Antibody Fv design against a SnoaL-like polyketide cyclase

An arginine on a helix stood out in the binding site of this target, a SnoaL-like polyketide cyclase from Chitinophaga. In the starting model it formed a salt bridge with a glutamate of the antibody light chain, while a methionine and a phenylalanine of that chain lay against it. All structures and outcomes here were computed, and none came from measurement.

Target sequence: MNKEIVKRFNEAFLEKGDLQAFDEIISPDFINHTAMPGISKGKDGILQLYRDVIQPALPDLRIEIYDMIAEGDTVVTRKAIIGTLHAPFMGMPGNGQQVIIPTIDIVKLKDGKYMEHWAERHIQQASI

Starting Fv: VH: EVKLVESGGDLVKPGGSLKLSCAASGFTFSNYAMSWVRQTPDKRLEWVATIYQNSKITYYPDSVKGRFTISRDNAKNTLYLQIDSLKSEDTAIYFCARDKNNTVMDYWGQGTSVTVSS VL: DIVMTQSPATLSVTPGDRVSLSCRASQTVGMWLHWYQQKSHESPRLLIKFVSESASGIPSRFSGSGSGSDFTLSINSVEPEDVGVYYCQNRRPSSGTFGGGTKLEIK

In silico complex, binder last:
């Protein structure tokens, strides 16, 4: 159940930009604990980050999920963000190179909605 | 004030070549991707080329790939479109467009007319 | 290849009417859907971006909605200056497919 919701967020929203999936999955009370400086920790901040930062930098972004571990209301996902880097992103210059960005994120859900999120990324895997 | 001015449209014969230009002003040209979109006589709009800020990344639809070459000179704030092996179906008004982050064409020029006729 | 289908092809209305223009994609396009207005003898003008966000300087009578593959541009009270052709576009790095357009006319 919770794993399928996390999979849908990655496939429908992150890969395809499906705003309906975003609105259904992200709680109005959502908190992103690892939000970048200058980005809202709330629901609007995730959309701002995705549309104004991630997608311009990685317009062909795909997600490969390697592991998903669920316990109670918590889902941990080990994945990679994969794409062609078109603009500067997380200290990497955007020169049209292929990048793989290993990511581990943690989501807490309630009633099938994202309530809290943490993520760590391994930036050094990217090509310069 | 953002301003895009296309030029270089002409009447040309099939098999010929033509180079279009777009002069940009009112914004930092080198910070934006740029695109060409054409409008055929039946009023259909067709995207035909995009070039990123650093000139290293370009995209074309299959219909023009190999015949169209987009380029830019950031020092001159100018976008170009080289059109080779012209065909009658290339007859159109060619617009240059500012392509904010390659996600939306937020500003368009007035267009330049290309007619391919025997 | 994504096909963008707009309907109706022509819409004849009276000033003050509320109208809706339809755009359907052959597959899911997400938020990467924009609307442009082209008046006679002018270049296209960005009207609505990312499904529902107004571009700068666009009157509030214009609004966008929809999701997935079905999208609508609404004009809640048509004015005479709104005459023109309206295009939807799916914009991705390797594609920029436009619909065939809806011509808006005043009776």
């Amino acid at each position: 159940m919770n794993k399928e919701i996390v999979k849908r967020f990655n496939e429908a929203f992150l890969e395809k930009g499906d705003l309906q999936a975003f609105d259904e999955i992200i709680s109005p009370d959502f908190i992103n604990h690892t939000a970048m400086p200058g980005i809202s920790k709330g629901k609007d901040g995730i959309l701002q980050l995705y549309r104004d930062v991630i997608q311009p930098a990685l317009p062909d972004l795909r997600i490969e999920i390697y592991d998903m571990i669920a316990e109670g209301d918590t889902v941990v996902t080990r994945k990679a963000i994969i794409g062609t880097l078109h603009a500067p992103f997380m200290g990497m210059p955007g020169n049209g190179q292929q990048v793989i960005i290993p990511t581990i994120d943690i989501v807490k859900l309630k009633d099938g909605k994202y309530m809290e999120h943490w993520a760590e990324r391994h930036i050094q895997q990217a090509s310069i | 004030e953002v301003k895009l001015v296309e030029s270089g449209g002409d009447l040309v014969k099939p098999g010929g070549s033509l180079k279009l230009s777009c002069a940009a002003s009112g914004f930092t040209f080198s910070n934006y991707a740029m695109s060409w979109v054409r409008q055929t006589p039946d009023k259909r709009l067709e995207w035909v080329a995009t070039i990123y800020q650093n000139s290293k990344i370009t995209y074309y639809p299959d219909s023009v790939k190999g015949r169209f070459t987009i380029s830019r000179d950031n020092a001159k704030n100018t976008l170009y479109l080289q059109i080779d092996s012209l065909k009658s179906e290339d007859t159109a008004i060619y617009f240059c467009a500012r392509d904010k982050n390659n996600t939306v064409m937020d500003y368009w020029g007035q267009g330049t007319s290309v007619t391919v006729s025997s | 290849d994504i096909v963008m289908t707009q309907s109706p092809a022509t819409l004849s209305v009276t000033p003050g009417d509320r109208v809706s223009l339809s755009c359907r994609a052959s597959q899911t396009v997400g938020m990467w859907l924009h609307w442009y207005q082209q008046k006679s003898h002018e270049s296209p003008r960005l009207l609505i971006k990312f499904v529902s966000e107004s571009a700068s300087g666009i009157p509030s009578r214009f609004s966008g909605s929809g999701s997935g593959s079905d999208f609508t541009l609404s004009i809640n009270s048509v004015e005479p200056e709104d005459v023109g052709v309206y295009y939807c576009q799916n914009r991705r790095p390797s594609s920029g497919t436009f619909g065939g357009g809806t011509k808006l006319e005043i009776k």

Binder residues carry H: or L: for the heavy or light chain, and target residues have no prefix. Numbering is sequential along each chain.

At the start, L:M31, L:W32, L:F50 and L:E53 covered the helical surface around Y50 and R51, with a main-chain hydrogen bond joining L:M31 to G17. CDR-H2 met the loop bearing H86 through H:Y52, H:I57 and H:Y59. CDR-H3 touched P56, and CDR-L3 touched P59. Each mutant was made from the running best and compared with it.

1. H:Y52R, in CDR-H2, ranked better than the start and became the running best. The tyrosine had rested on H86 and hydrogen-bonded to it, whereas the arginine only grazed P56, H86 and A87. Elsewhere, L:T28 lost its contact with K16. A flexible arginine may suit this junction of helix and loop better than a rigid ring, but the contacts did not explain the gain.

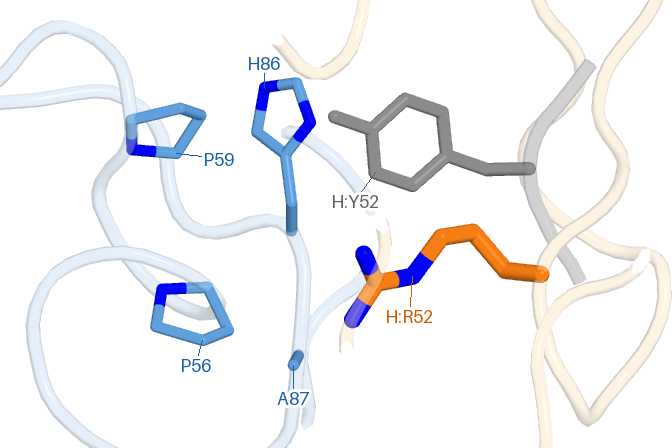
H:Y52R near P56, P59, H86 and A87, with the old side chain in gray, the new one in orange and target residues in blue. Here and below, any dashes link polar atoms that lie close in one sampled model; the description keeps to bonds found in a majority of the models.

2. L:P93R, in CDR-L3, came out far behind in the prediction and was dropped. The proline had sat against P59, and the mutant could not be placed reliably on the target. The mutation removed a backbone restraint and put a second positive charge directly beside L:R92, a combination that may have unsettled the loop.

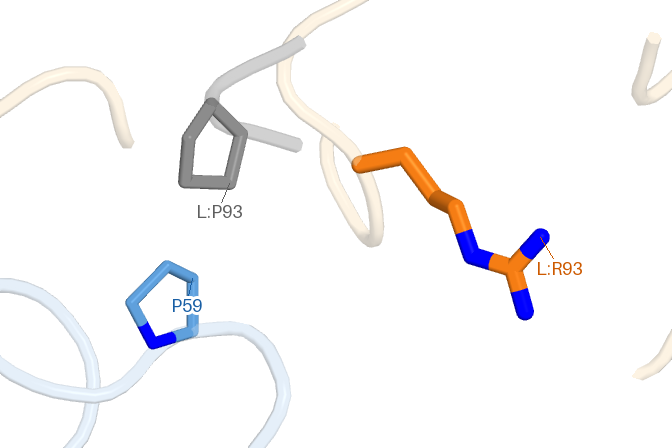
L:P93R beside P59, with the mutant laid onto the earlier design's pose.

3. With H:R52Y and L:R92W together, computed binding went down sharply, and neither was kept. The first mutation restored the starting tyrosine near H86. The second removed a CDR-L3 arginine that had hydrogen-bonded to Q55 and the backbone of P59, bonds that a tryptophan would be unlikely to reproduce. No dependable pose emerged. Undoing mutant 1 presumably cost something, but the loss could not be divided between the two mutations.

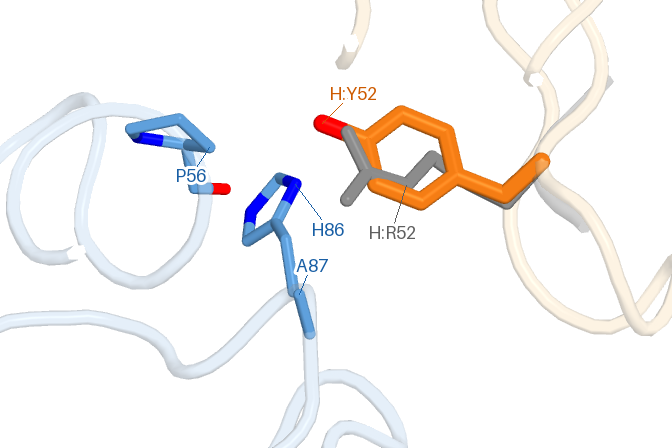
H:R52Y with P56, H86 and A87, superimposed on the earlier design's pose.

4. H:N101T, in CDR-H3, ranked worse, so the running best kept its asparagine. Both side chains lay against P56. Threonine is shorter and branches closer to the backbone, but the contacts offered no clear reason for the decline.

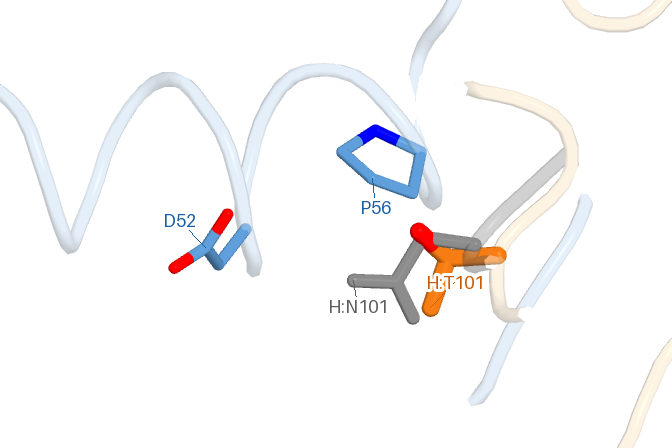
H:N101T next to D52 and P56.

5. The pair H:I57L and L:W32S was expected to reduce affinity greatly and was discarded. H:I57 had touched H86 and N95, and L:W32 in CDR-L1 had spread across Y50, R51 and Q55. The mutant's position on the target was uncertain. Serine cannot cover a helix face as an indole ring does, which made it a plausible cause, although the altered branching at H:57 may also have mattered.

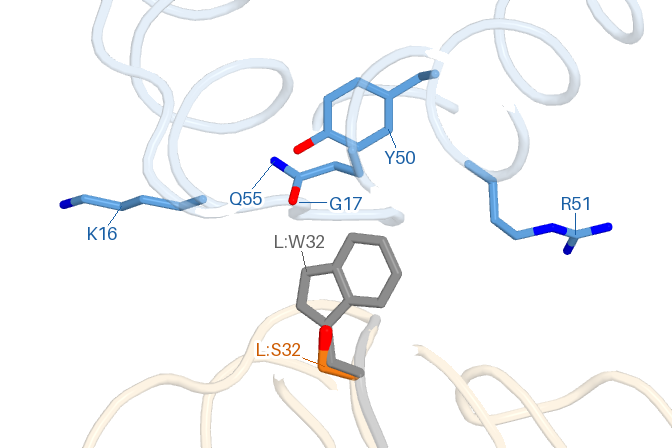
L:W32S with K16, G17, Y50, R51 and Q55, shown in the earlier design's pose.

6. L:R92W combined with L:P93R improved predicted binding, and both entered the running best. Position L:92 gave up its hydrogen bonds to Q55 and the P59 backbone, and the tryptophan settled against K16. At L:93, the proline's contact with P59 gave way to an arginine contact with the acidic D60. L:W32 also gained contact with G17.

Each mutation had appeared in a much poorer design, mutant 2 or 3, so their value seemed to depend on context. Together they moved the loop's arginine along by one position, whereas those mutants had doubled it or removed it. This may have matched charge to D60 while giving the long side chain of K16 an aromatic face to lie on.

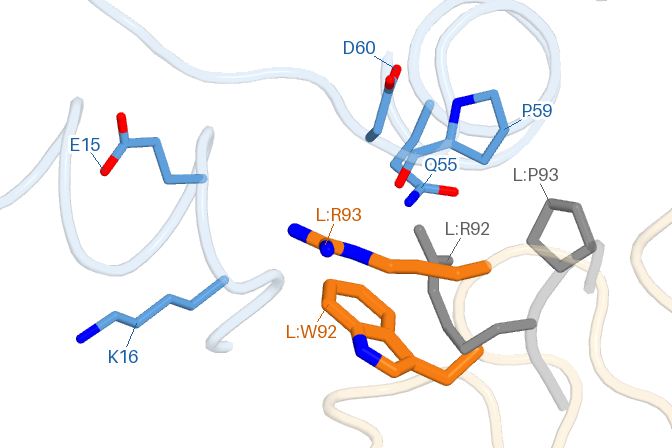
L:R92W and L:P93R among E15, K16, Q55, P59 and D60.

7. The mutant carrying H:N101R and L:R93Y ranked far worse and was set aside. H:N101 had only brushed D52 and P56, while L:R93 had leaned on D60. The mutant gave no trustworthy pose for comparison. Tyrosine removed a positive charge next to D60, and arginine may have been too long for H:101, but neither effect was isolated.

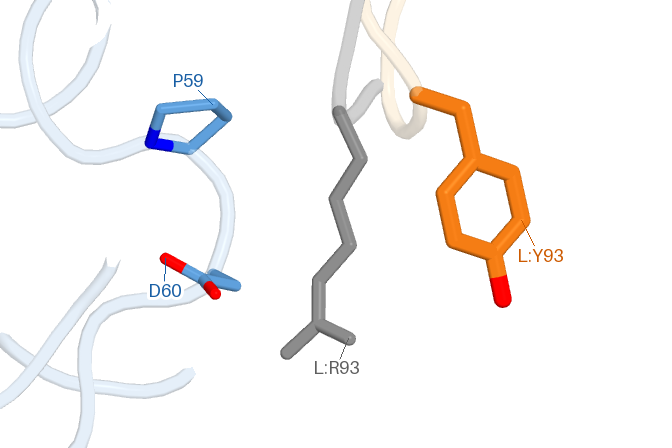
L:R93Y near P59 and D60, overlaid on the earlier design's pose.

8. L:F50L, in CDR-L2, greatly reduced predicted binding, and the phenylalanine stayed. Its ring had lain against R51, and with leucine the complex was no longer modelled with confidence. Since leucine is also hydrophobic, this single mutation suggested that the size or flat aromatic face of phenylalanine mattered. Such rings commonly pair well with arginine.

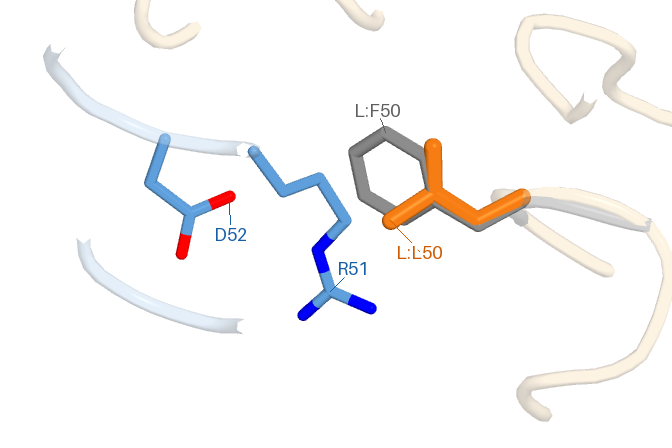
L:F50L beside R51 and D52, placed in the earlier design's pose.

9. H:N54L with L:W32F came out far behind in the prediction, leaving the running best as it was. H:N54 in CDR-H2 had made glancing contact with G94 and N95, and L:W32 had covered G17, Y50 and Q55. The new contacts could not be assigned reliably. Phenylalanine offered a smaller ring, and leucine removed a polar amide beside a target loop, so either could have contributed.

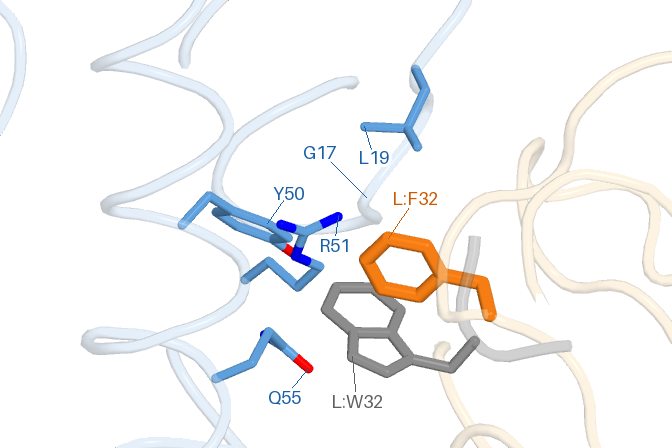
L:W32F with G17, L19, Y50, R51 and Q55.

10. H:R52G sent computed binding steeply down and was not kept. In the running best, this arginine now donated a hydrogen bond to the backbone of P56. Glycine made no lasting contact with the target, and H:I57 also lost its hold on N95. The arginine therefore seemed to help seat CDR-H2, although the added flexibility of glycine could also have disturbed the loop.

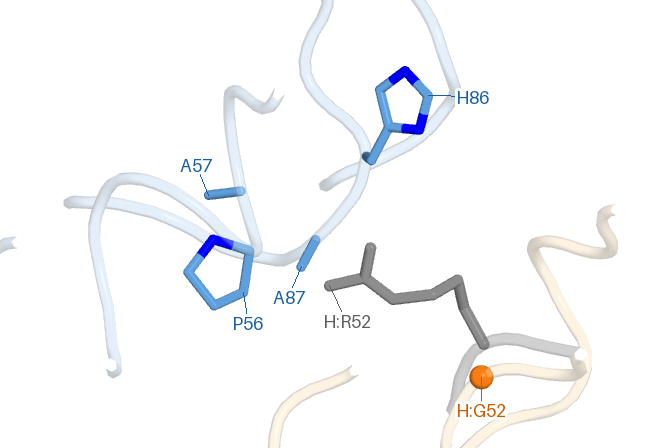
H:R52G near P56, A57, H86 and A87.

11. H:D99S together with H:N101T was expected to enhance affinity, and both CDR-H3 mutations were carried forward. Neither aspartate nor serine at H:99 touched the target consistently. At H:101, the asparagine's faint contacts with D52 and P56 became firmer packing of threonine on D52.

H:N101T alone had ranked worse in mutant 4. Removing the charge at H:99 may have reshaped the loop or eased its approach to the acidic D52. However, CDR-L3 had also changed since that mutant, so the gain could not be assigned to H:D99S alone.

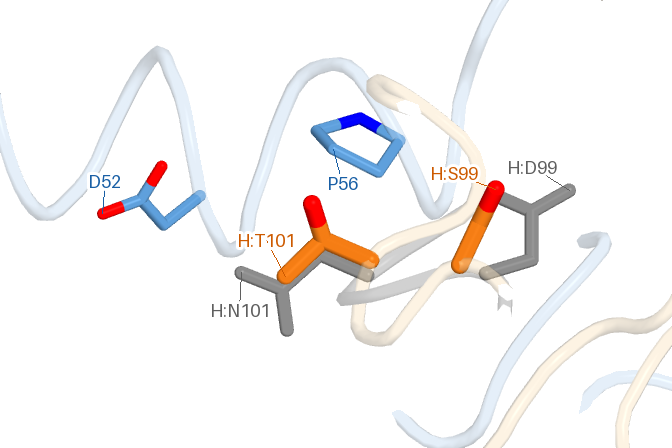
H:N101T and H:D99S with D52 and P56.

12. With H:T101V, predicted binding was reduced, and the threonine was retained. Valine kept the contact with D52 and added one with P56, so wider contact did not mean a better design. The two side chains have nearly the same shape, which suggested that a hydroxyl suited the surroundings of D52 better than a methyl group did.

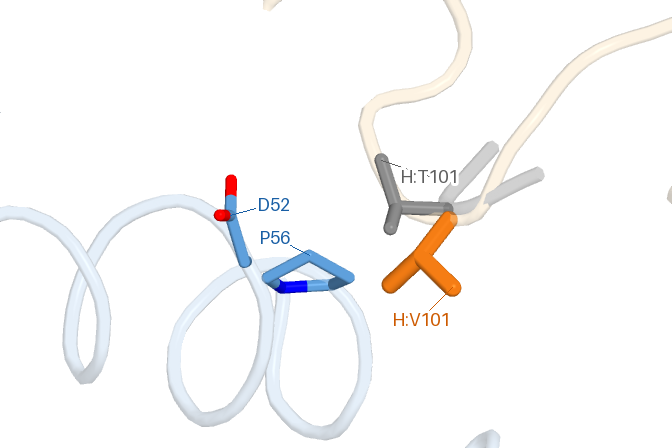
H:T101V beside D52 and P56.

13. H:T58K left predicted binding essentially unchanged and was not adopted. Although this CDR-H2 position lay between the contact residues H:I57 and H:Y59, neither threonine nor lysine engaged the target steadily. The side chain probably pointed away from the interface.

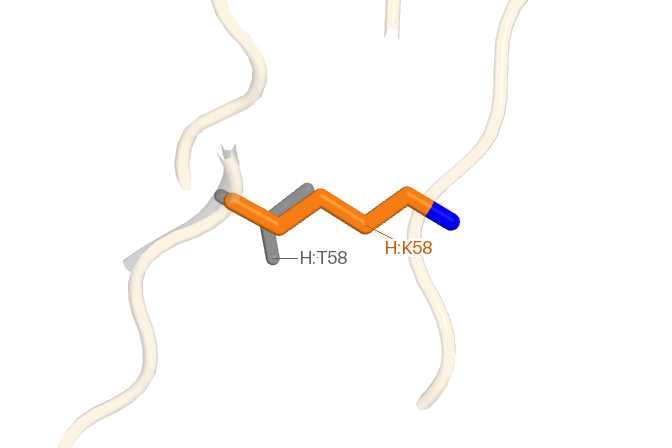
H:T58K, with no target residue close enough to be drawn.

14. L:F50V paired with L:S94G ranked far worse, and both were dropped. L:F50 had rested on R51, whereas L:S94 in CDR-L3 had only skimmed P59. The mutant had no well-defined placement on the target. Loss of the ring was a likely cause in light of mutant 8, although glycine may also have loosened CDR-L3.

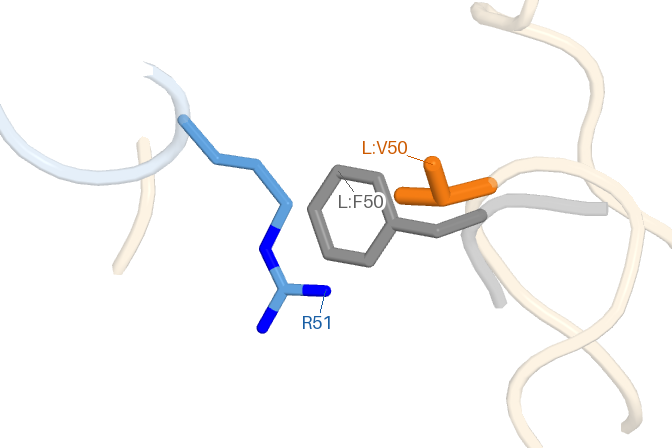
L:F50V next to R51, laid onto the earlier design's pose.

The overall best was mutant 11, which carried H:Y52R, H:D99S, H:N101T, L:R92W and L:P93R. It ranked far better than the start, and its interface was predicted with confidence.

Final Fv: VH: EVKLVESGGDLVKPGGSLKLSCAASGFTFSNYAMSWVRQTPDKRLEWVATIRQNSKITYYPDSVKGRFTISRDNAKNTLYLQIDSLKSEDTAIYFCARSKTNTVMDYWGQGTSVTVSS VL: DIVMTQSPATLSVTPGDRVSLSCRASQTVGMWLHWYQQKSHESPRLLIKFVSESASGIPSRFSGSGSGSDFTLSINSVEPEDVGVYYCQNRWRSSGTFGGGTKLEIK

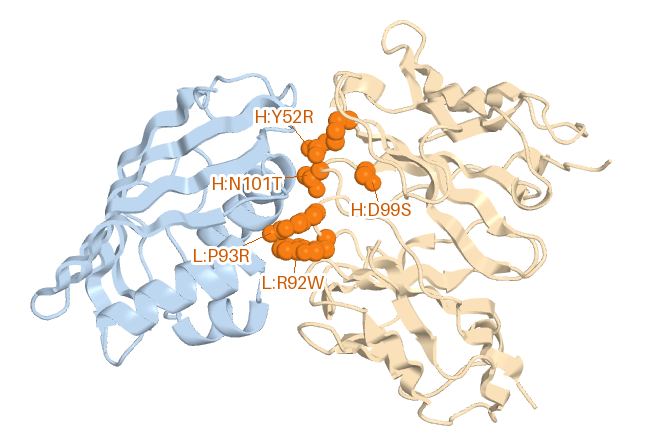
The whole final complex, with the target in pale blue, the binder in pale orange and side chains that differ from the start as orange spheres.

Against this target, the predictions favored large hydrophobic and aromatic side chains over the surface around Y50 and R51. L:M31 nestled among F13, G17, L19, L47, Y50 and R51 and kept its main-chain bond to G17. L:W32 covered G17, Y50 and Q55, while R51 was met by the ring of L:F50 and the charge of L:E53. Of these, only L:F50 was tested by a single mutation, and L:M31 and L:E53 were never varied.

Around that patch, the favored contacts were more polar. An arginine at H:52 reached the P56 backbone, H:N54 bonded to the G94 backbone, and H:Y59 bonded to H86 with H:I57 packed alongside. In CDR-H3, the predictions preferred a small hydroxyl-bearing residue at H:101 against D52 when serine occupied H:99, with H:T103 resting on P56. In CDR-L3, they preferred tryptophan at L:92 against K16 together with arginine at L:93, which lay on D60 and bonded to the P59 backbone.

The predictions argued against an aliphatic residue at L:50, glycine at H:52, valine at H:101 and adjacent arginines at L:92 and L:93. Shrinking L:W32 or replacing L:R93 also looked unfavorable, although that evidence came only from double mutants. They favored keeping the CDR-L3 and CDR-H3 mutations in their pairs, since L:P93R and H:N101T had each fallen behind when tried alone.